Mutating a nanobody against A3DCH1, one design at a time

The surface covered by the nanobody on its target, the protein with UniProt accession A3DCH1, was a patch of strands and neighboring loops with a mix of aromatic, polar and charged side chains. All structures here were modeled, and the effects on binding are estimates that have not been tested experimentally.

Target sequence, possibly one domain of the full protein: NDLLYERTFDEGLCFPWHTCEDSGGKCDFAVVDVPGEPGNKAFRLTVIDKGQNKWSVQMRHRGITLEQGHTYTVRFTIWSDKSCRVYAKIGQMGEPYTEYWNNNWNPFNLTPGQKLTVEQNFTMNYPTDDTCEFTFHLGGELAAGTPYYVYLDDVSLYDP

Starting nanobody: QLQLVESGGGLVQPGGSLRLSCEASGFTFSSYAMGWYRQAPGKQRELVAFISSGGSTNYADSVKGRFTISRDNAKNTVYLQMNSLRPEDTAIYYCAKDRGNPYGSEDYWGKGTPVTVSS

A model of the two together, with the target as the first chain:
């Protein structure tokens, strides 16, 4: 079973993926065709102002429940037209903001012209938590010179 | 201080319409995305409609085509126009300022406005 409601964007829909702006960050979103890939669409984030903090620009999916003892596979394809970094995490959307997966606290590097596909497993060792979100932070020191695009496609949080 | 005040809820027959309003104060309204959430008895609070600071919108499938979110930055107000209401839309509707800082305070919510759709 996949925990994400919207994964491929190919029907032109993106709910519940949405953006967040904080501390001077500014962004917007659209679902767009992927050049050279007929029928394939992606969620495109436009980073307009990087803001002060890594979390100042986000794209995220809420409404996630992680069950204790389950091992999940997280997968996504992400790319940008500029050299930038992205901090991806799955965790609580409220205090204390526990992060259950975050690539060992390491941002991913994006290189223009290269799609990055990430696939990792993690086990939920905490009590079952229905307050989770999958979010990508792109602001502050993570950002490139604005404006630019970041694309997300084929995103999954799978519970076998 | 920071306040979100919802209004416009009430009792309506199936097929009817309601317009919810949420007036914001205590922050720079135009700089933040806003959302409408709802919570039915015994269920978790769920996002229904989202509007970015730039005006892009997104809707849950259950309400798409029936509900419209909009904002008036001059009035610090976000709206939810609800048409073709169904009994399944019965819930308390909350306006929310979108939380960005993962290390700060909780999302800020209004007190909610109840909507009852009954035949």

Numbering runs sequentially along each chain, without an antibody scheme. A script made each mutant from the current lead, meaning the best design so far. The first lead was the starting nanobody, which could not be placed reliably on the target.

1. With Ala96Val, Asn101Thr and Tyr103Trp, the predicted interface was likely as poor as that of the current lead. All three sat in the binder's CDR3 loop, where they added bulk at 96 and 103 and replaced an amide with a branched alcohol at 101. Neither design had a dependable binding mode, so there were no contacts to compare, and the starting sequence stayed.

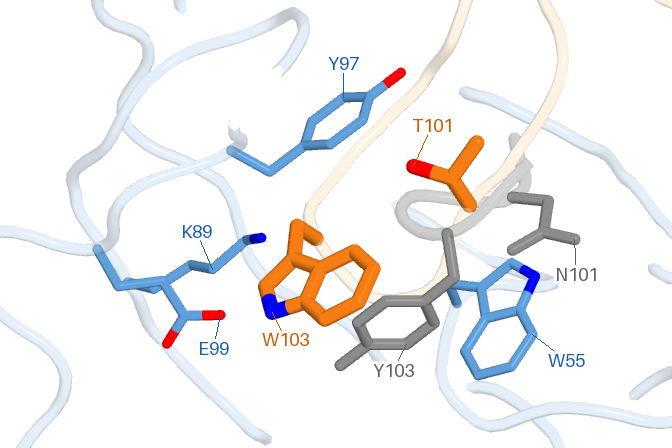
Binder Tyr103Trp and Asn101Thr near target Trp55, Lys89, Tyr97 and Glu99, with the old binder laid onto the new pose, old side chains gray, new ones orange and target residues blue. In every panel, a dashed line is a polar contact in that particular model; the text goes by what most predictions agree on, which may be fewer bonds.

2. After Asn101Glu alone, the modeled interface was plausibly just as unstable as before. The mutation put a negative charge in CDR3, but the nanobody's placement remained too uncertain to assign it a partner. It was dropped.

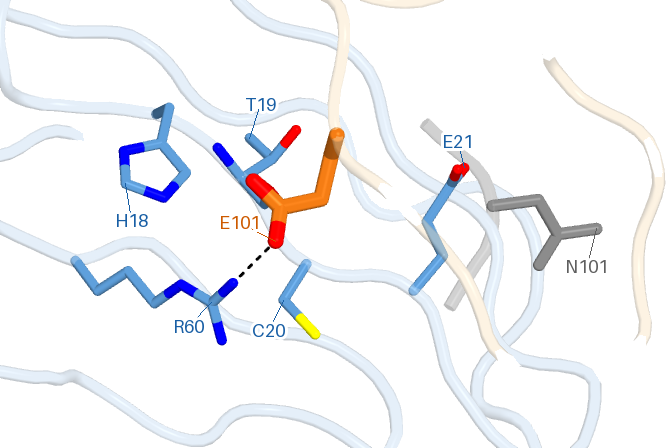
Binder Asn101Glu with target His18, Thr19, Cys20, Glu21 and Arg60, the old binder overlaid on the new pose.

3. My reading of the prediction was that Gly35Ser in CDR1 and Asn101Ser in CDR3 together strengthened binding. A credible complex emerged, with binder Ser101 resting against target Trp55. Binder Ser35 had no consistent contact with the target. The smaller side chain at 101 may have fitted the indole better, and replacing a glycine may have steadied the nanobody, but their effects could not be separated. This mutant became the current lead.

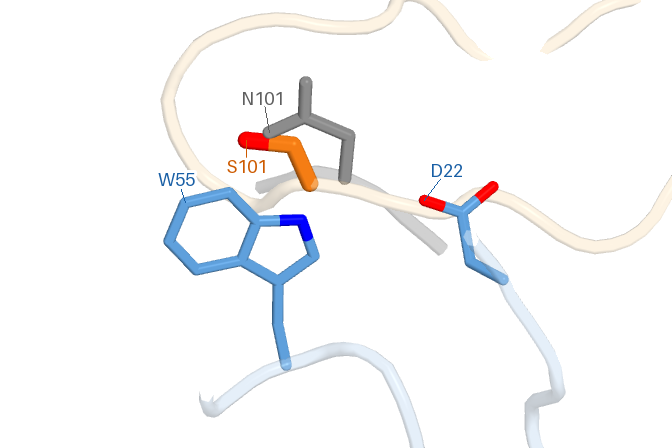
Binder Asn101Ser beside target Asp22 and Trp55.

4. The mutant with Ser35Asn, Ser101Thr and Tyr103Trp was predicted to lose affinity. In the lead, binder Ser101 lay against target Trp55 and binder Tyr103 against target Tyr97. With all three side chains enlarged, the binding mode became uncertain again. Crowding was one possibility, though no single mutation could be blamed, and the lead stood.

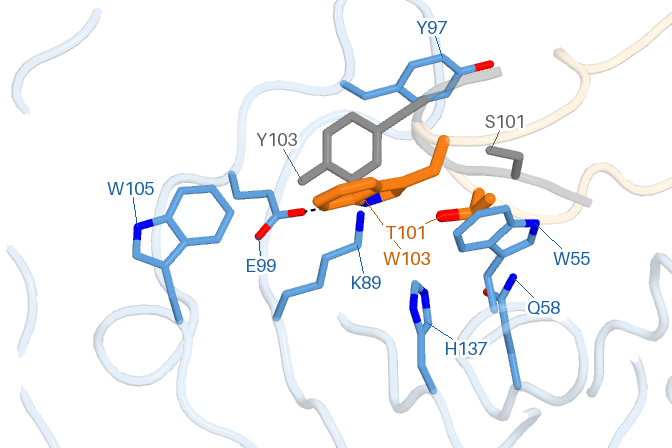
Binder Tyr103Trp and Ser101Thr among target residues including Trp55, Gln58, Lys89 and Tyr97.

5. Ser35Gly, Ser101Thr and Tyr103Phe gave a predicted interface that was likely worse than the current lead's. They restored the binder's flexible glycine, added a methyl to the residue touching target Trp55, and removed the hydroxyl from the ring touching target Tyr97. No reliable complex remained to show which change mattered, and none was kept.

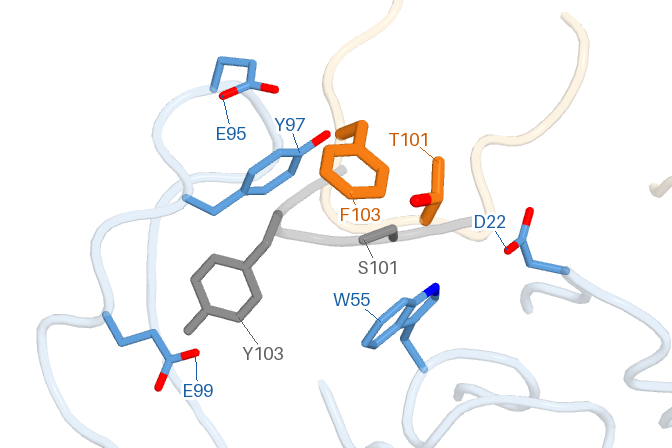
Binder Ser101Thr and Tyr103Phe with target Asp22, Trp55, Glu95, Tyr97 and Glu99.

6. After Ala33Ser, Asn58Thr and Ser101Thr, one in each CDR, the modeled interface was plausibly more stable. Binder residue 33 only grazed target Thr19 and Glu21, both before and after. Binder Asn58 had leaned on target Phe15 and Phe29 and hydrogen-bonded to the backbone of target Trp17; Thr58 kept the Phe29 contact and bonded to the Phe15 backbone instead. Binder Thr101 still met target Trp55 and added a hydrogen bond from its backbone to target Tyr97. Binder Glu106 also no longer sat close to target Glu95, probably easing repulsion. Threonine offers both a hydroxyl and a methyl, which may have suited these aromatic surroundings, but the credit belonged to the set. All three mutations were carried forward.

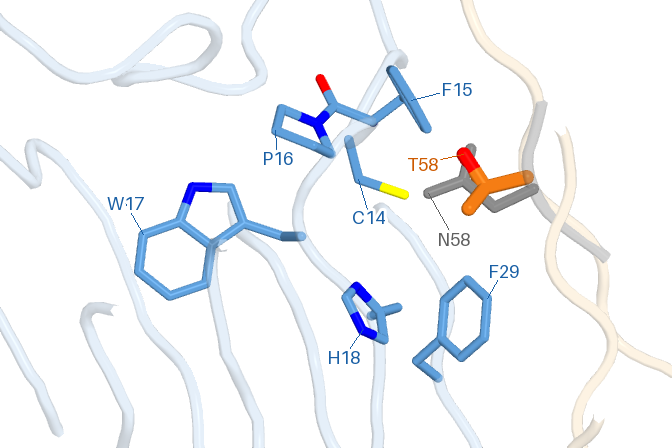
Binder Asn58Thr with target Cys14, Phe15, Pro16, Trp17, His18 and Phe29.

7. As a result of Tyr103Trp and Ser105Glu in CDR3, predicted affinity decreased sharply. In the current lead, binder Tyr103 rested on target Trp55, and the backbone of binder Ser105 hydrogen-bonded to target Tyr97. The mutant had no convincing placement. A new carboxylate may have been unwelcome on a surface with several acidic residues, although the larger ring could also have contributed. Both mutations were discarded.

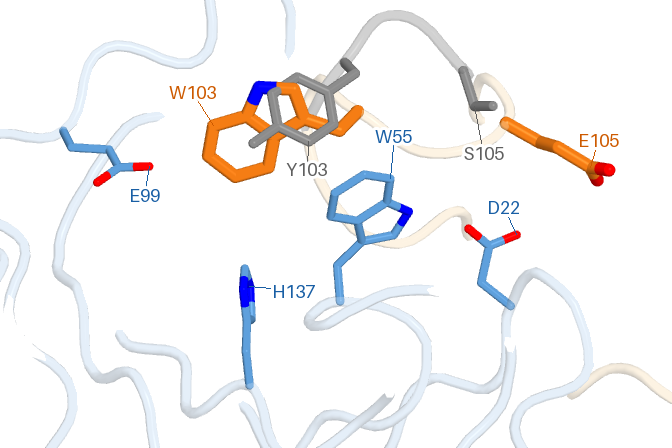
Binder Tyr103Trp and Ser105Glu with target Asp22, Trp55, Glu99 and His137.

8. My guess from the model was that Thr58Asn, Tyr103Trp and Ser105Thr greatly weakened binding. This reverted the CDR2 residue that held target Phe15 and Phe29 while altering the CDR3 residues that met target Trp55 and Tyr97. Disturbing both regions at once may have been too much, but the complex was too uncertain to tell. The lead was unchanged.

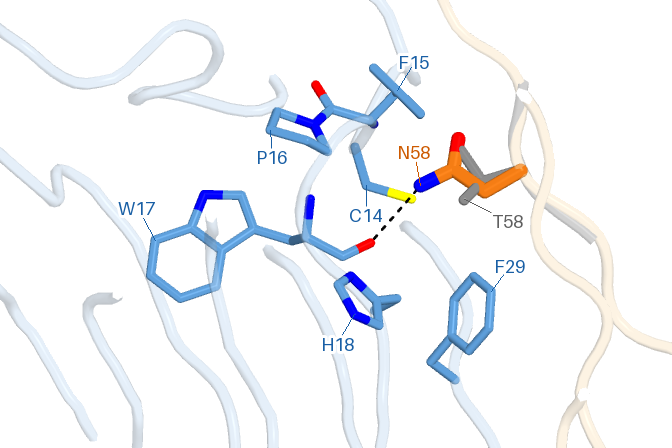
Binder Thr58Asn beside the target stretch from Cys14 to His18 and target Phe29.

9. The mutant with Ser56Thr, Tyr103Trp and Ser105Thr was expected to keep roughly the affinity of the current lead. In CDR2, binder Thr56 did what serine had done, hydrogen-bonding to target Asp28 and touching target Phe29. Binder residue 103 moved from target Trp55 to Tyr97, and its backbone bonded to target Lys89. Binder Thr105 gave up the backbone bond to target Tyr97 for contact with target Cys20 and hydrogen bonds to target Gln58 and Arg60. Meanwhile, binder Thr58 lost its bond to the target Phe15 backbone, and binder Glu106 again approached target Glu95. Gains and losses apparently canceled, and the lead stayed.

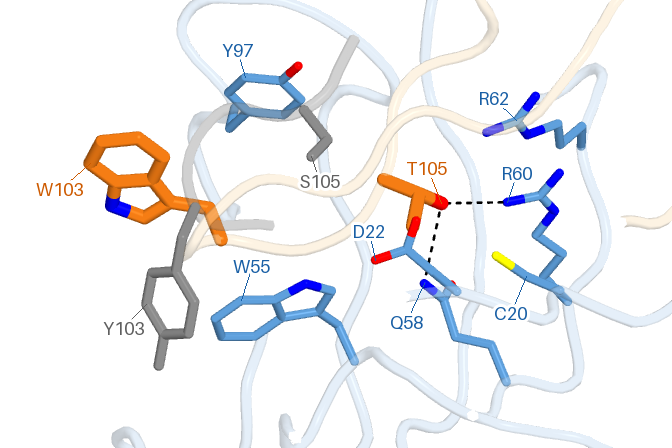
Binder Ser105Thr and Tyr103Trp with target residues including Cys20, Trp55, Gln58, Arg60 and Tyr97, the old binder overlaid on the new pose.

10. With Gly54Lys in CDR2 and Tyr103Ala in CDR3, the predicted interface was likely far worse than the current lead's. Binder Gly54 had only brushed target Asp28, while binder Tyr103 had covered part of target Trp55. Lysine could in principle pair with that aspartate, but no trustworthy complex formed. Losing the aromatic ring, or the compactness and flexibility of glycine, may have been responsible. Neither mutation was retained.

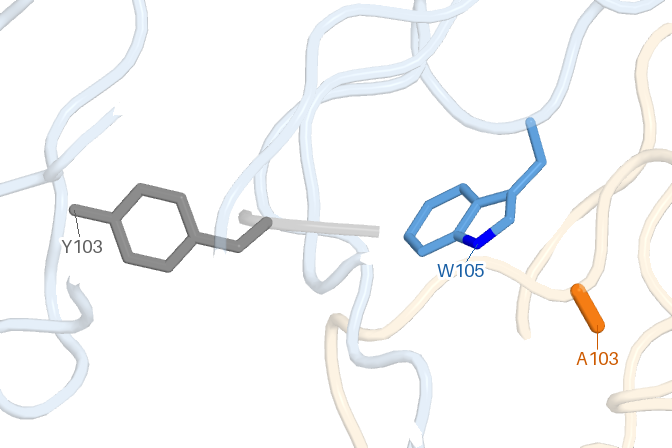
Binder Tyr103Ala with target Trp105, the old binder overlaid on the new pose.

11. After Tyr103Trp and Ser105Ile, the modeled interface was plausibly far more stable. Binder Ile105 kept the backbone hydrogen bond to target Tyr97 and also nestled against target Cys20, Asp22 and Trp55. Binder residue 103 shifted from target Trp55 to Tyr97, and binder Pro102 lost its own contact with Trp55. My inference was that isoleucine filled a partly nonpolar space better than serine, threonine or glutamate could. Trp103 had brought no gain in earlier combinations, which pointed toward Ile105 or the pairing, but neither mutation was tested alone. Both went into the new lead.

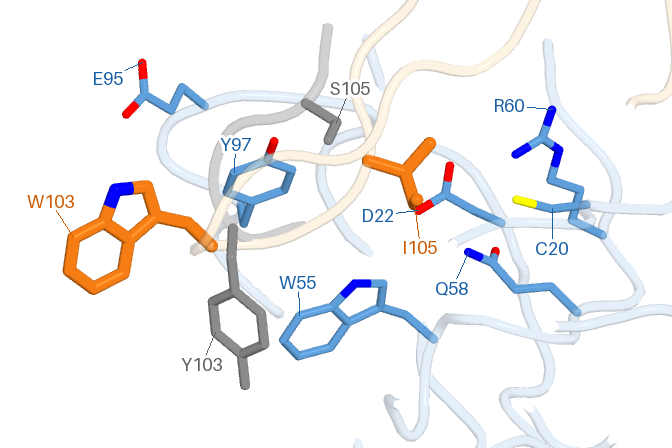
Binder Ser105Ile and Tyr103Trp with target residues including Cys20, Asp22, Trp55 and Tyr97, the old binder overlaid on the new pose.

12. As a result of Gly100Ser in CDR3, computed affinity fell steeply. Binder Gly100 had hydrogen-bonded to target Asp22 through its backbone. Serine also bonded to that aspartate, and binder Asp98 gained a salt bridge with target Arg62, so the contacts did not explain the loss. The loop may have needed a backbone shape that glycine adopts more easily. Gly100 stayed.

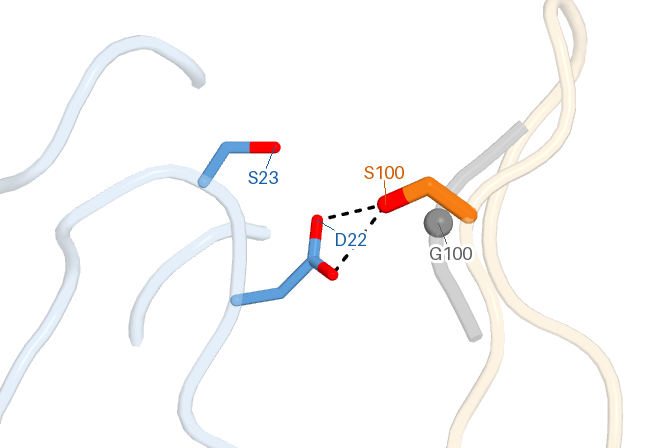
Binder Gly100Ser beside target Asp22 and Ser23.

13. My reading of the prediction was that Ser35Thr in CDR1 weakened binding by a large margin. Neither side chain made lasting contact with the target, yet the interface changed elsewhere. Binder Thr58 came away from target Phe29, binder Lys64 left target Leu13, and binder Gly100 lost its bond to target Asp22. Binder Glu106 also moved close to target Glu95. The extra methyl probably disturbed packing within the nanobody and shifted its binding face. The lead kept serine.

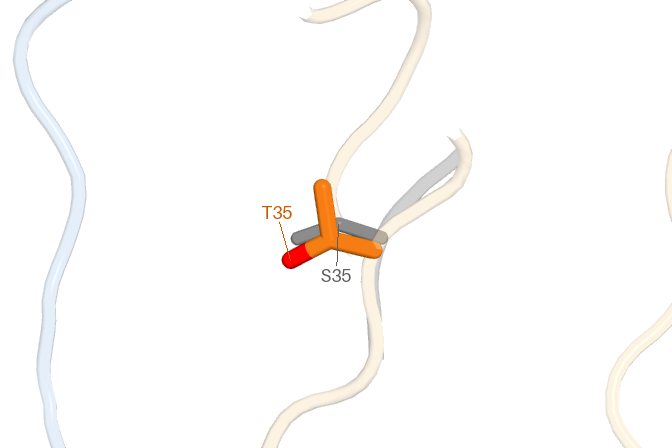
Binder Ser35Thr, with no target residue near enough to be drawn.

14. The mutant with Gly100Lys and Ile105Thr was predicted to lose a great deal of affinity. A long, charged side chain replaced the CDR3 glycine bonded to target Asp22, and a smaller, more polar one replaced the isoleucine lying against target Cys20, Asp22 and Trp55. The nanobody could no longer be placed with confidence. Either change could have done the damage, and both were rejected.

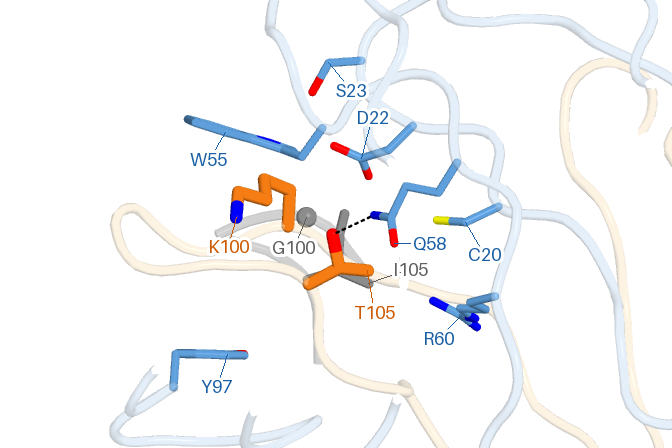
Binder Ile105Thr and Gly100Lys with target residues including Cys20, Asp22, Ser23, Trp55 and Tyr97.

The best design overall was mutant 11, which differed from the start by Ala33Ser, Gly35Ser, Asn58Thr, Asn101Thr, Tyr103Trp and Ser105Ile. It was predicted to bind far better than the starting nanobody, although confidence in its interface was only moderate.

Final sequence: QLQLVESGGGLVQPGGSLRLSCEASGFTFSSYSMSWYRQAPGKQRELVAFISSGGSTTYADSVKGRFTISRDNAKNTVYLQMNSLRPEDTAIYYCAKDRGTPWGIEDYWGKGTPVTVSS

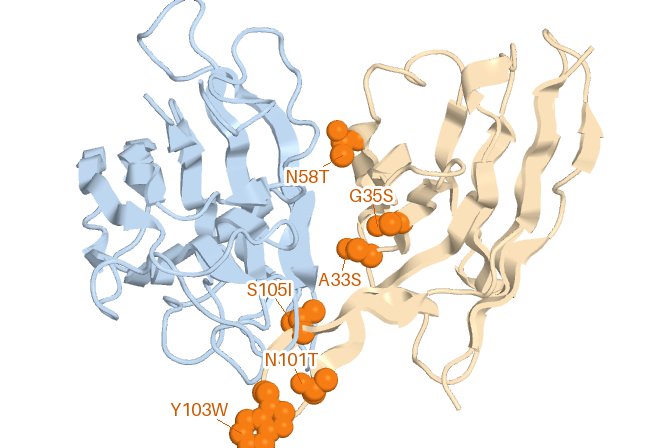
The whole final complex, with the target pale blue, the binder pale orange and the side chains that differ from the start as orange spheres.

For this target, the predictions favored a CDR3 that combined nonpolar packing with complementary charge. That meant a branched hydrophobic residue, binder Ile105, against target Cys20, Asp22 and Trp55, together with an aromatic one, binder Trp103, on target Tyr97. Binder Gly100 offered its backbone to target Asp22, while binder Asp98 and Asp107, which were never varied, formed salt bridges with target Arg60 and Arg62, respectively.

In CDR1 and CDR2, the favored design relied on small hydroxyl side chains: binder Ser33 and Ser53 bonded to target Glu21 in the final model, binder Ser52 and Ser56 to target Asp28, and binder Thr58 to the target Phe15 backbone. Binder Phe50 covered target His18, Thr19 and Phe29, and the binder's framework contributed Leu47 and Ala60 against target Phe15.

The clearest things to avoid, according to the predictions, were replacing binder Gly100 and enlarging binder Ser35, even though the latter had no steady contact with the target. More tentatively, they argued against an acid at binder position 105, stripping the ring from binder position 103, and letting binder Glu106 approach target Glu95.